Q: How can a nanobody grip a mostly helical surface where acidic and basic side chains mingle with hydrophobic ones? The target is 4a-hydroxytetrahydrobiopterin dehydratase from Sessilibacter corallicola.

Target sequence: MSQYSQMNERDIDQELSRLIGWIKIESEGIAKLEKVFSYRDYQQAVQSAQRVADLADEHNHHPLLIIEWGKLTVQWWTHSANGLSETDFNLARATDDLLFVPQ

Starting nanobody: QVQLQESGGGLVQPGGSLRLSCTASESSSGISSVGWYRQISGKERELVARISNLKGRTDYSDSVKGRFTITRDNTKNTVYLQMNSLKRGDTAVYYCNAFIVGPSSIGDIWGQGTQVTVSS

The two are predicted to dock like this:
Amino acid sequence: MSQYSQMNERDIDQELSRLIGWIKIESEGIAKLEKVFSYRDYQQAVQSAQRVADLADEHNHHPLLIIEWGKLTVQWWTHSANGLSETDFNLARATDDLLFVPQ
Amino acid sequence: QVQLQESGGGLVQPGGSLRLSCTASESSSGISSVGWYRQISGKERELVARISNLKGRTDYSDSVKGRFTITRDNTKNTVYLQMNSLKRGDTAVYYCNAFIVGPSSIGDIWGQGTQVTVSS
Repeated sequence: MSQYSQMNERDIDQELSRLIGWIKIESEGIAKLEKVFSYRDYQQAVQSAQRVADLADEHNHHPLLIIEWGKLTVQWWTHSANGLSETDFNLARATDDLLFVPQ
Repeated sequence: QVQLQESGGGLVQPGGSLRLSCTASESSSGISSVGWYRQISGKERELVARISNLKGRTDYSDSVKGRFTITRDNTKNTVYLQMNSLKRGDTAVYYCNAFIVGPSSIGDIWGQGTQVTVSS
């Protein structure tokens, strides 16, 4: 609890290898996970954003969601760690499972 | 608490086949996906194949595509890995993994591993 800190680069690289389509970005010196999900229209992006919002509330950990016509951008990070924590990687995987649409 | 029961490992000749099974305990609530990872001696554990409980998304590592197939029997809480055309490079300890997304918990549950040895 009091020992919480951001992950080192090796651990980040390892956890990224367990994800598909997520990238590490840096915004104002803070490492974040980002993925863009594509949809047929705006309403599908909105509905998907709502599902991610429900997931976030359930786990009391909230992402940045950017809704555009046909796109949802999701960013996870841990503010108290000024970067990435294991929770961010777990929620990225949960987001993939939640938003997967079979072809 | 979810527990994973693995079976099906063993010794097989190159070109042979094995089927691994992973059965989750009756407490299946919150399992988001089930998969197989392997640890080749001297290397880090790596994804082999994964299937999501929601809508059946499957993911395979490049090294096993076309040779391995992951399937799920929803009625038995069991996931199978059919391993065909086995190569000596497939020798590893194979671990079942369940990814849990529940109201108060999120994370991985691991089996104890089963040895697969491909040798003539």

A: It has to cover nonpolar patches while giving nearby charges suitable partners. All structures and binding outcomes here are computed, not measured. Numbering runs sequentially along each chain, without an antibody scheme. Each variant is built on and compared with the incumbent, the best design so far.

Q: What do Phe99→Tyr and Ile106→Tyr do in the nanobody's CDR3?

A: They are predicted to impair binding. Originally, Phe99 lies against the target's Asn90, Arg93 and Ala94, and Ile106 against its His59, Asn90 and Leu91. The tyrosines add bulk and hydroxyls, but the variant cannot be placed confidently, so their contacts are unknown.

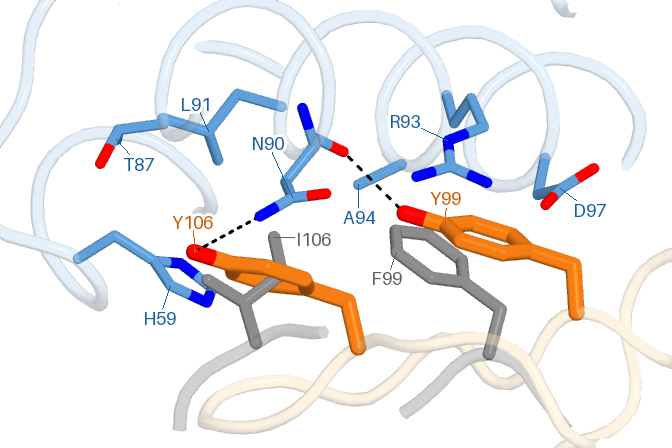
Phe99→Tyr and Ile106→Tyr near target His59, Asn90 and Ala94, with old side chains gray, new ones orange and target residues blue. The close-ups each come from a single predicted structure, whose polar contacts are dashed; some don't hold up in repeat predictions, and the text doesn't count them.

Q: And Asp59→Trp in CDR2 with Pro103→Ile in CDR3?

A: Predicted binding is weaker. Asp59 rests on target Ile20, while Pro103 only grazes target Glu58. No reliable pose emerges; losing proline's rigidity could matter as much as adding tryptophan's bulk.

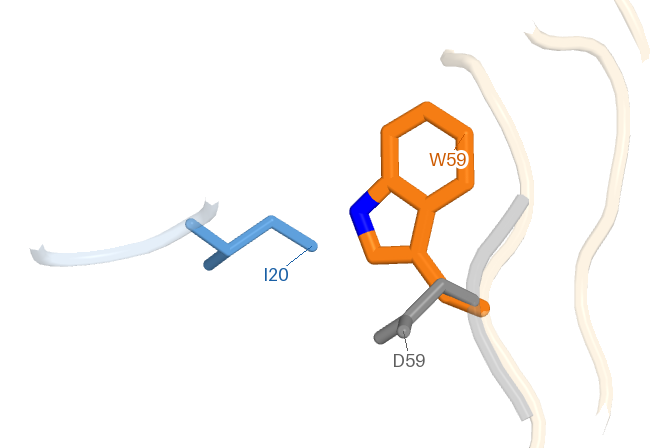
Asp59→Trp, overlaid on the earlier pose, beside target Ile20.

Q: What about Phe99→Trp with Gly102→Asn, both in CDR3?

A: These are expected to hurt. Tryptophan enlarges the ring facing target Ala94, and asparagine restricts a backbone that hydrogen-bonds to target His59. Either might disturb the fit, though the new arrangement is uncertain.

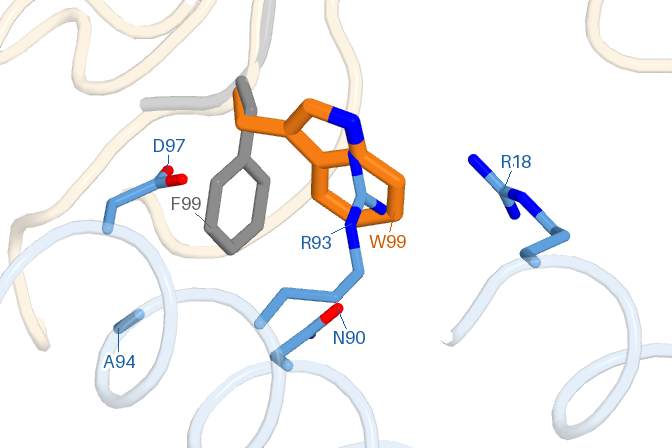
Phe99→Trp, overlaid on the earlier pose, near target Asn90, Arg93 and Ala94.

Q: How do Arg57→Pro in CDR2 and Ile106→Arg fare?

A: They are predicted to be damaging. Arg57 leans on target Phe100, despite like charge from target Lys35. Proline removes that long side chain, while Arg106 brings charge to a position facing target Leu91. Without a dependable pose, the cause stays open.

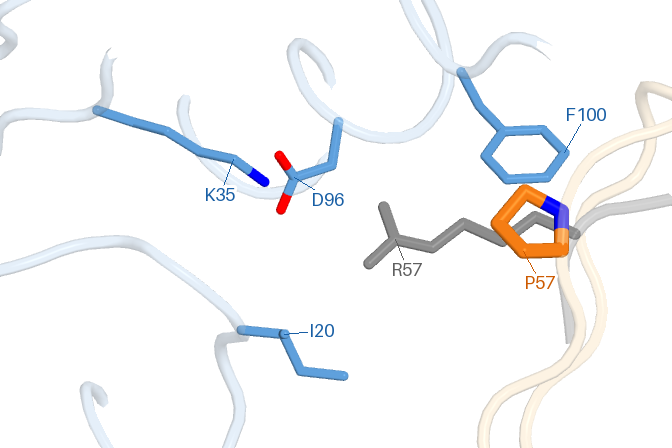
Arg57→Pro, overlaid on the earlier pose, near target Lys35 and Phe100.

Q: And Val101→Ile with Pro103→Tyr in CDR3?

A: The pair is predicted to weaken binding. The binder's Val101 sits on target Ala94, and its Pro103 skims target Glu58. Both side chains grow, but the model finds no convincing placement to show what they meet.

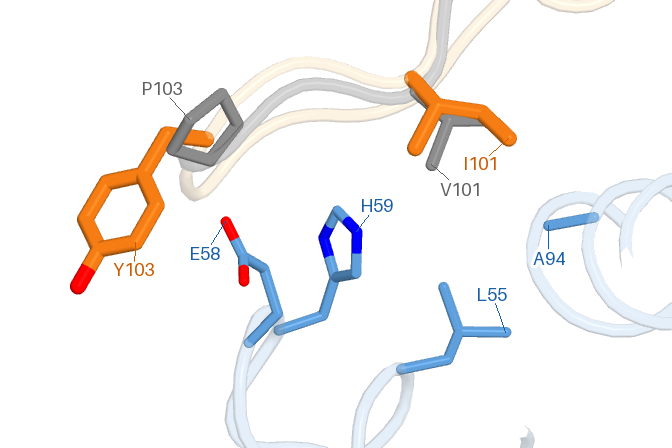
Val101→Ile and Pro103→Tyr near target Leu55, Glu58, His59 and Ala94.

Q: What happens with Phe99→Met and Pro103→Trp?

A: Predicted binding is weaker, and the pose is unresolved. A flexible chain replaces the ring against target Arg93 and Ala94, and the proline near target Glu58 is lost again. Methionine's own effect cannot be separated out.

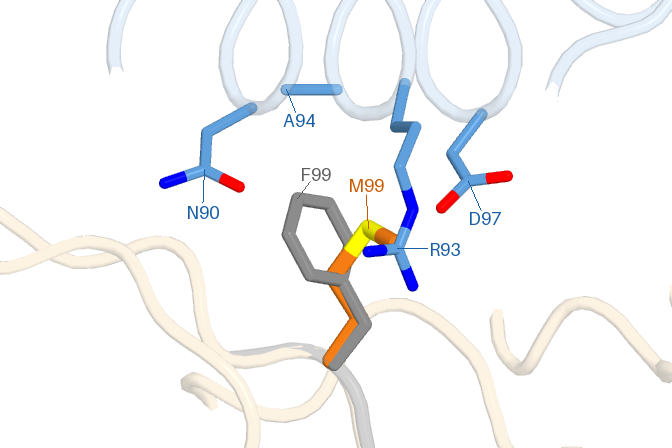
Phe99→Met, overlaid on the earlier pose, near target Asn90, Arg93 and Ala94.

Q: What of Phe99→Thr with Asp108→Met, also in CDR3?

A: This is expected to hurt. Asp108 forms salt bridges with target Arg18 and Arg93, which methionine cannot make, and threonine offers less surface than phenylalanine. Both are plausible costs, although no trustworthy pose confirms them.

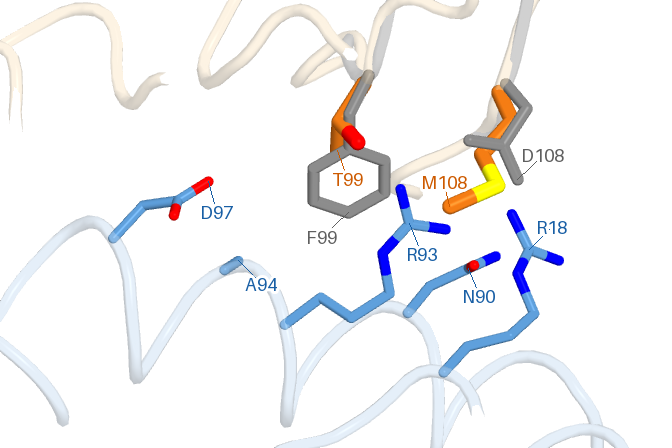
Phe99→Thr and Asp108→Met, overlaid on the earlier pose, near target Arg18, Arg93 and Ala94.

Q: How about Ser33→Gly in CDR1 with Asn53→Ile in CDR2?

A: These are predicted to improve binding, and this variant becomes the incumbent. Position 33 only brushes target Asp97 before and after, and position 53 has no steady partner, so direct contacts explain little. Elsewhere, binder Arg50 gains a salt bridge to target Asp97 and binder Tyr37 a hydrogen bond to target Arg93, suggesting the nanobody settles differently.

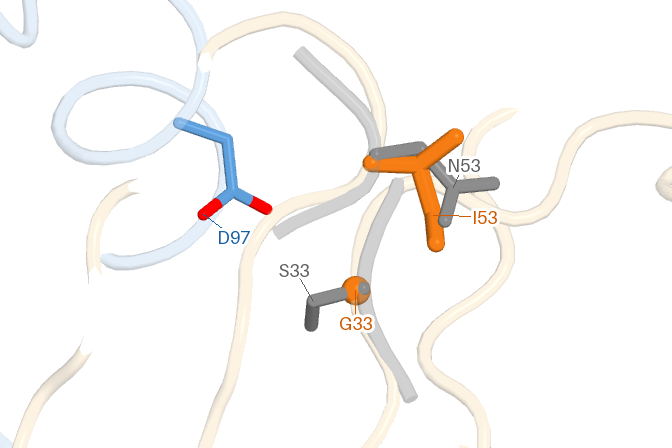
Ser33→Gly and Asn53→Ile, shown with target Asp97.

Q: What do Lys55→Val in CDR2 and Phe99→Leu do?

A: Predicted binding is stronger, so both carry forward. Lys55 hydrogen-bonds to target Phe100's backbone but sits near the like-charged target Arg51. Valine gives up that bond and the likely repulsion, lightly touching target Leu98, Leu99 and Phe100. The binder's new Leu99 keeps contact with target Arg93 and Ala94, and its Gly33 gains a backbone hydrogen bond to target Asp97. Neither mutation can be credited alone.

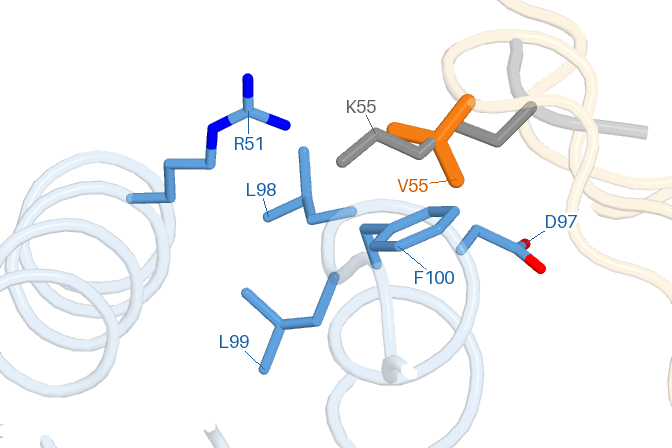
Lys55→Val near target Arg51, Leu98, Leu99 and Phe100.

Q: And Asp59→Asn with Ile106→Thr?

A: They are predicted to be severely damaging. Asp59 now hardly reaches target Ile20, whereas Ile106 covers target His59, Asn90 and Leu91 and hydrogen-bonds to Asn90 through its backbone. Smaller, polar threonine may cover that patch poorly, but the variant has no credible pose.

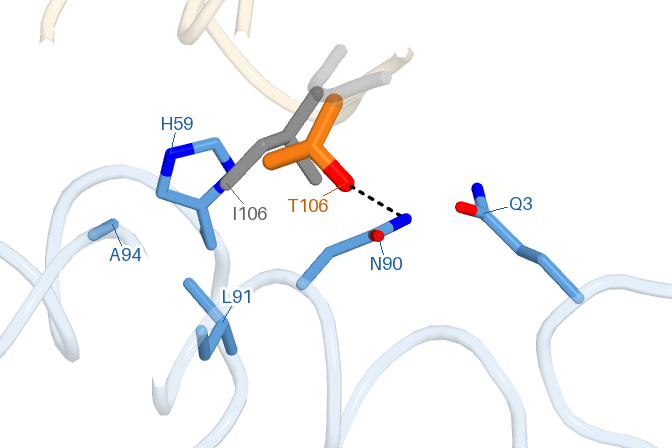
Ile106→Thr near target His59, Asn90 and Leu91.

Q: What about Ser32→Glu in CDR1 with the binder's Leu99→Asn?

A: Predicted binding is far weaker. Ser32 hydrogen-bonds to target Asp97, which glutamate would probably repel, and asparagine puts a polar amide where leucine meets target Ala94. With the placement uncertain, both explanations are inferences.

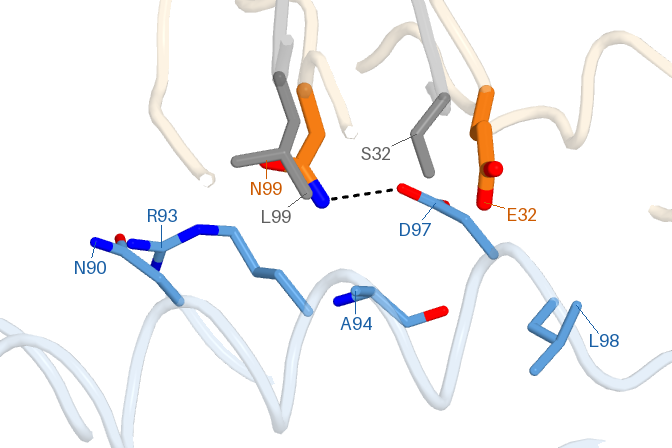
Ser32→Glu and Leu99→Asn near target Arg93, Ala94 and Asp97.

Q: How do Arg57→Asn and Ile106→Gln fare?

A: They are expected to hurt badly. In the incumbent, Arg57 hydrogen-bonds to the backbone of target Asp96 and Leu99; shorter asparagine keeps only the Leu99 bond. Gln106 gains a hydrogen bond to target His59 but loses the Leu91 packing and the backbone bond to Asn90. The new bond apparently cannot repay these losses.

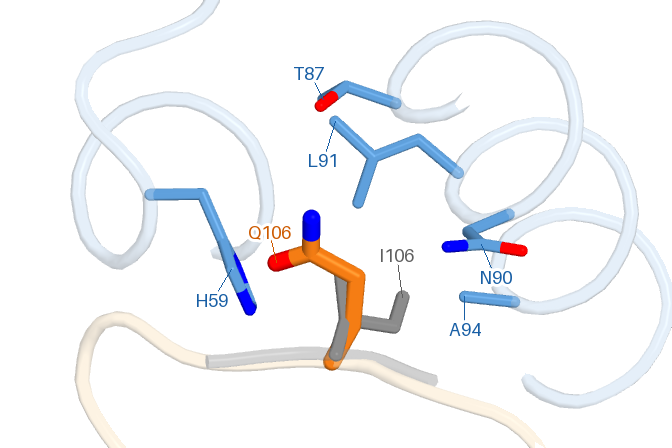
Ile106→Gln near target His59, Asn90 and Leu91.

Q: And Arg50→Asn in CDR2 with Asn97→Gln in CDR3?

A: The pair is predicted to be advantageous and gives the new incumbent. Asn50 replaces a salt bridge to target Asp97 with a hydrogen bond. Gln97 just reaches target Arg18 and Arg93, where Asn97 has no steady contact. Target Arg18 also gains a hydrogen bond from binder Tyr37 and a salt bridge with binder Asp108. Less positive charge may suit these arginines, though neither mutation is isolated.

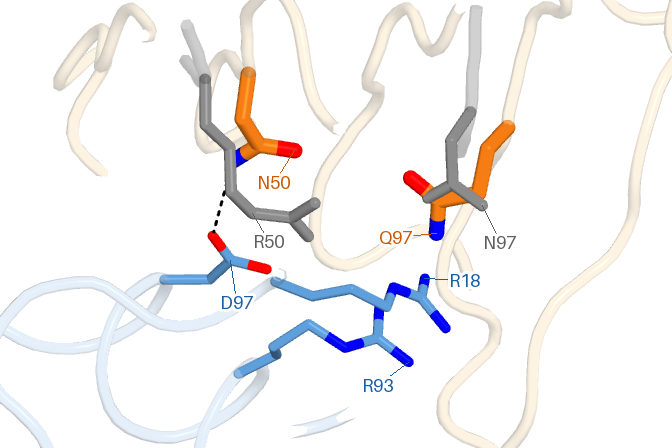
Arg50→Asn and Asn97→Gln near target Arg18, Arg93 and Asp97.

Q: What do Gly33→Pro and CDR3's Ser105→Asn do?

A: They are predicted to impair binding sharply. Proline has no backbone NH and touches target Asp97 without glycine's hydrogen bond, while binder Ser32 and Ser52 lose their packing there. Asn105 gains a backbone hydrogen bond to target His59, which serine only grazes, but that seems insufficient.

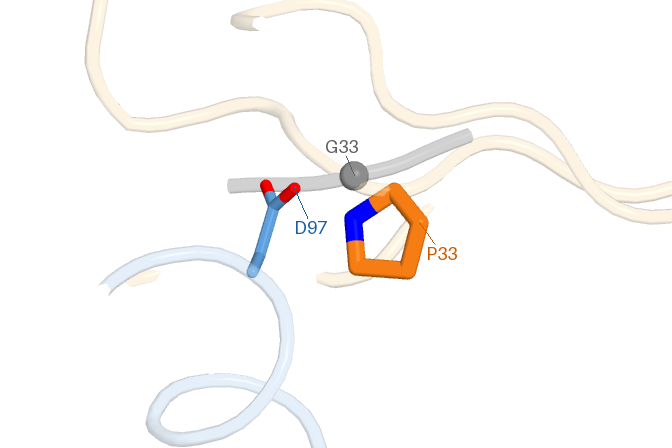
Gly33→Pro beside target Asp97.

Q: What about Pro103→Arg with Ser104→Gly in CDR3?

A: Predicted binding is much weaker. Like proline, Arg103 scarcely meets target Glu58, forming no salt bridge. Gly104 turns a glancing contact into a backbone hydrogen bond with Glu58. However, binder Ile106 loses its bond to target Asn90, and binder Asp108 its salt bridge to target Arg93. A looser loop may be responsible.

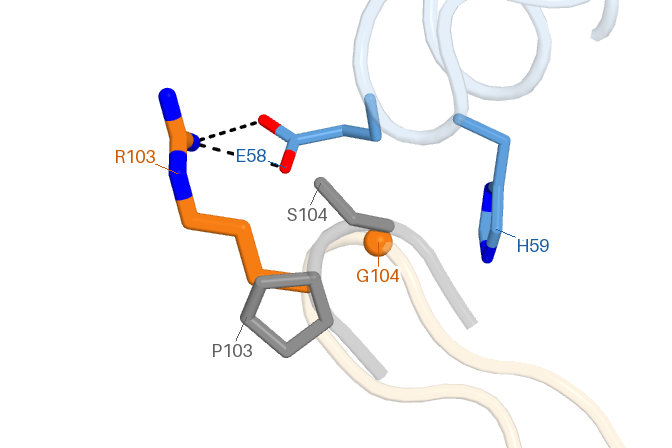
Pro103→Arg and Ser104→Gly near target Glu58 and His59.

Q: And Asn50→Arg with Val55→Arg?

A: These are predicted to weaken binding greatly. Arg50 regains the salt bridge to target Asp97 but approaches target Arg93. Arg55 gives up valine's packing on target Leu99 and Phe100 and sits near target Arg51. Binder Glu44 and Asp108 also lose their salt bridges to target Arg10 and Arg18, respectively. Charge repulsion is a plausible cause.

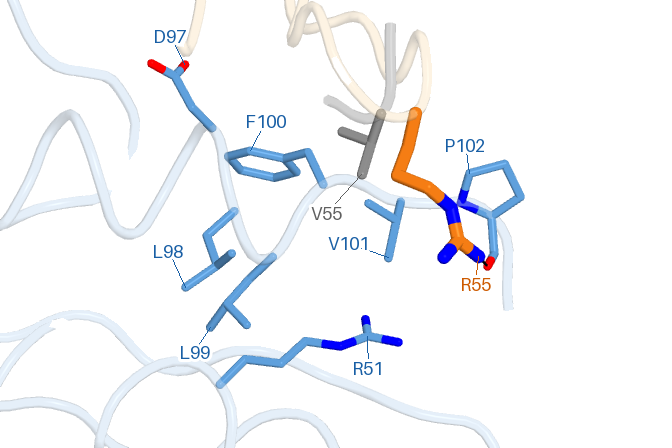
Val55→Arg near target Arg51, Leu99 and Phe100.

Q: What if Val55→Arg comes with Asp108→Gln?

A: That is expected to hurt substantially. Arginine again replaces a hydrophobic contact with target Leu99 and Phe100, and neutral glutamine cannot form salt bridges with target Arg18 and Arg93. The model cannot seat this variant reliably.

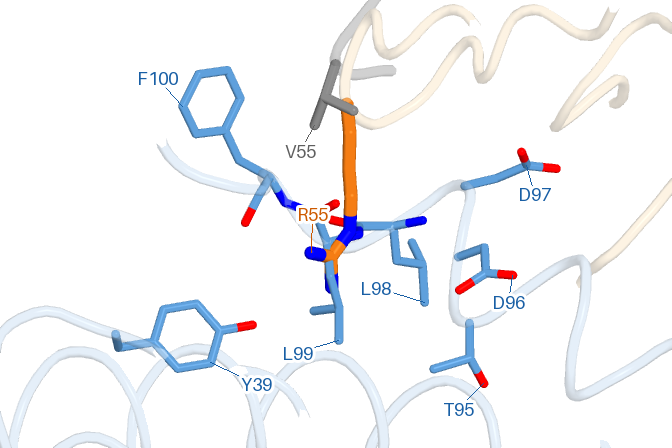
Val55→Arg, overlaid on the earlier pose, near target Leu98, Leu99 and Phe100.

Q: How do Gly33→Ile and Ile106→Phe fare?

A: They are predicted to be highly damaging. Ile33 presses on target Arg93 and Asp97 but loses the backbone bond to Asp97. Phe106 still covers target His59, Asn90 and Leu91, yet loses the backbone bond to Asn90. Extra bulk may hold the backbones away from their partners.

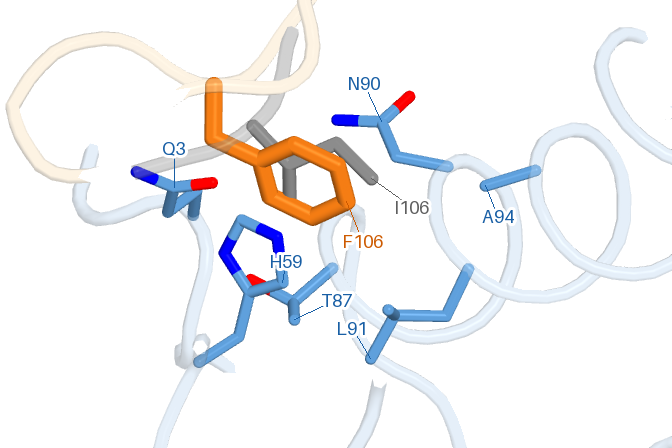
Ile106→Phe near target His59, Asn90 and Leu91.

Q: And Asn50→His with Ser52→Asn in CDR2?

A: They are predicted to be tolerated, with binding about unchanged, so the incumbent stays. His50 preserves the hydrogen bond to target Asp97. Asn52 keeps serine's packing there and adds a bond to Asp97's backbone, without evident gain.

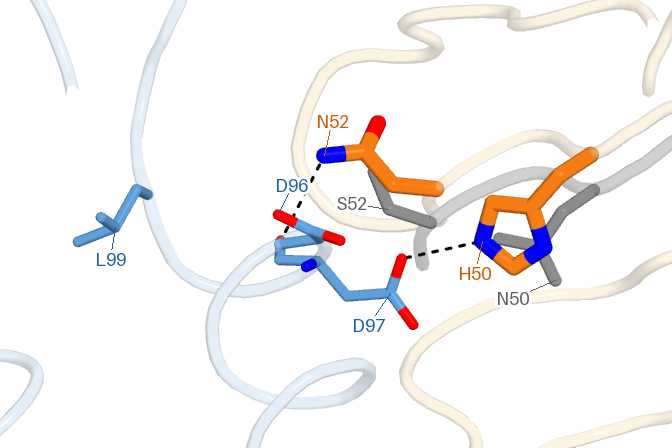
Asn50→His and Ser52→Asn near target Asp96, Asp97 and Leu99.

Q: Which design is best overall?

A: The one carrying Ser33→Gly, Arg50→Asn, Asn53→Ile, Lys55→Val, Asn97→Gln and Phe99→Leu. Its predicted binding is far stronger than the starting design's, although the modelled interface is only moderately confident.

Final nanobody: QVQLQESGGGLVQPGGSLRLSCTASESSSGISGVGWYRQISGKERELVANISILVGRTDYSDSVKGRFTITRDNTKNTVYLQMNSLKRGDTAVYYCQALIVGPSSIGDIWGQGTQVTVSS

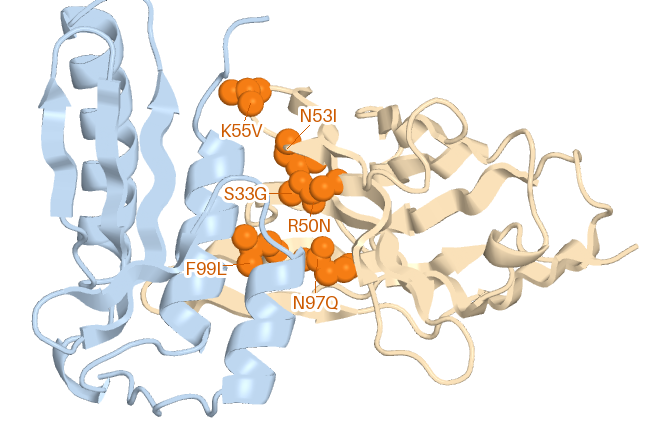
The final complex, with the target pale blue, the binder pale orange and side chains that differ from the start as orange spheres.

Q: What does this target want from a binder?

A: Mutations come in pairs, so single-position preferences are inferences. Around target Asp97, the predictions favor neutral hydrogen-bonding partners: binder Ser32, the backbone of Gly33, and asparagine or histidine at 50. They favor moderately sized hydrophobic side chains on the nonpolar patches, with binder Leu99 on target Ala94, Ile106 on target Leu91, and Val55 on target Leu99 and Phe100.

The target's arginines are met by binder Asp108 at Arg18 and Arg93, and by the framework's Tyr37 at Arg18 and Glu44 at Arg10. Binder Arg57 reaches the target backbone at Asp96 and Leu99, and Gly102's backbone bonds to target His59.

On the binder, the predictions argue against positive charge at 55, an acid at 32, bulk at 33, polar or aromatic replacements at 99 and 106, and losing Pro103 or the charge of Asp108. They favor preserving this network over adding a hydrogen bond at its expense.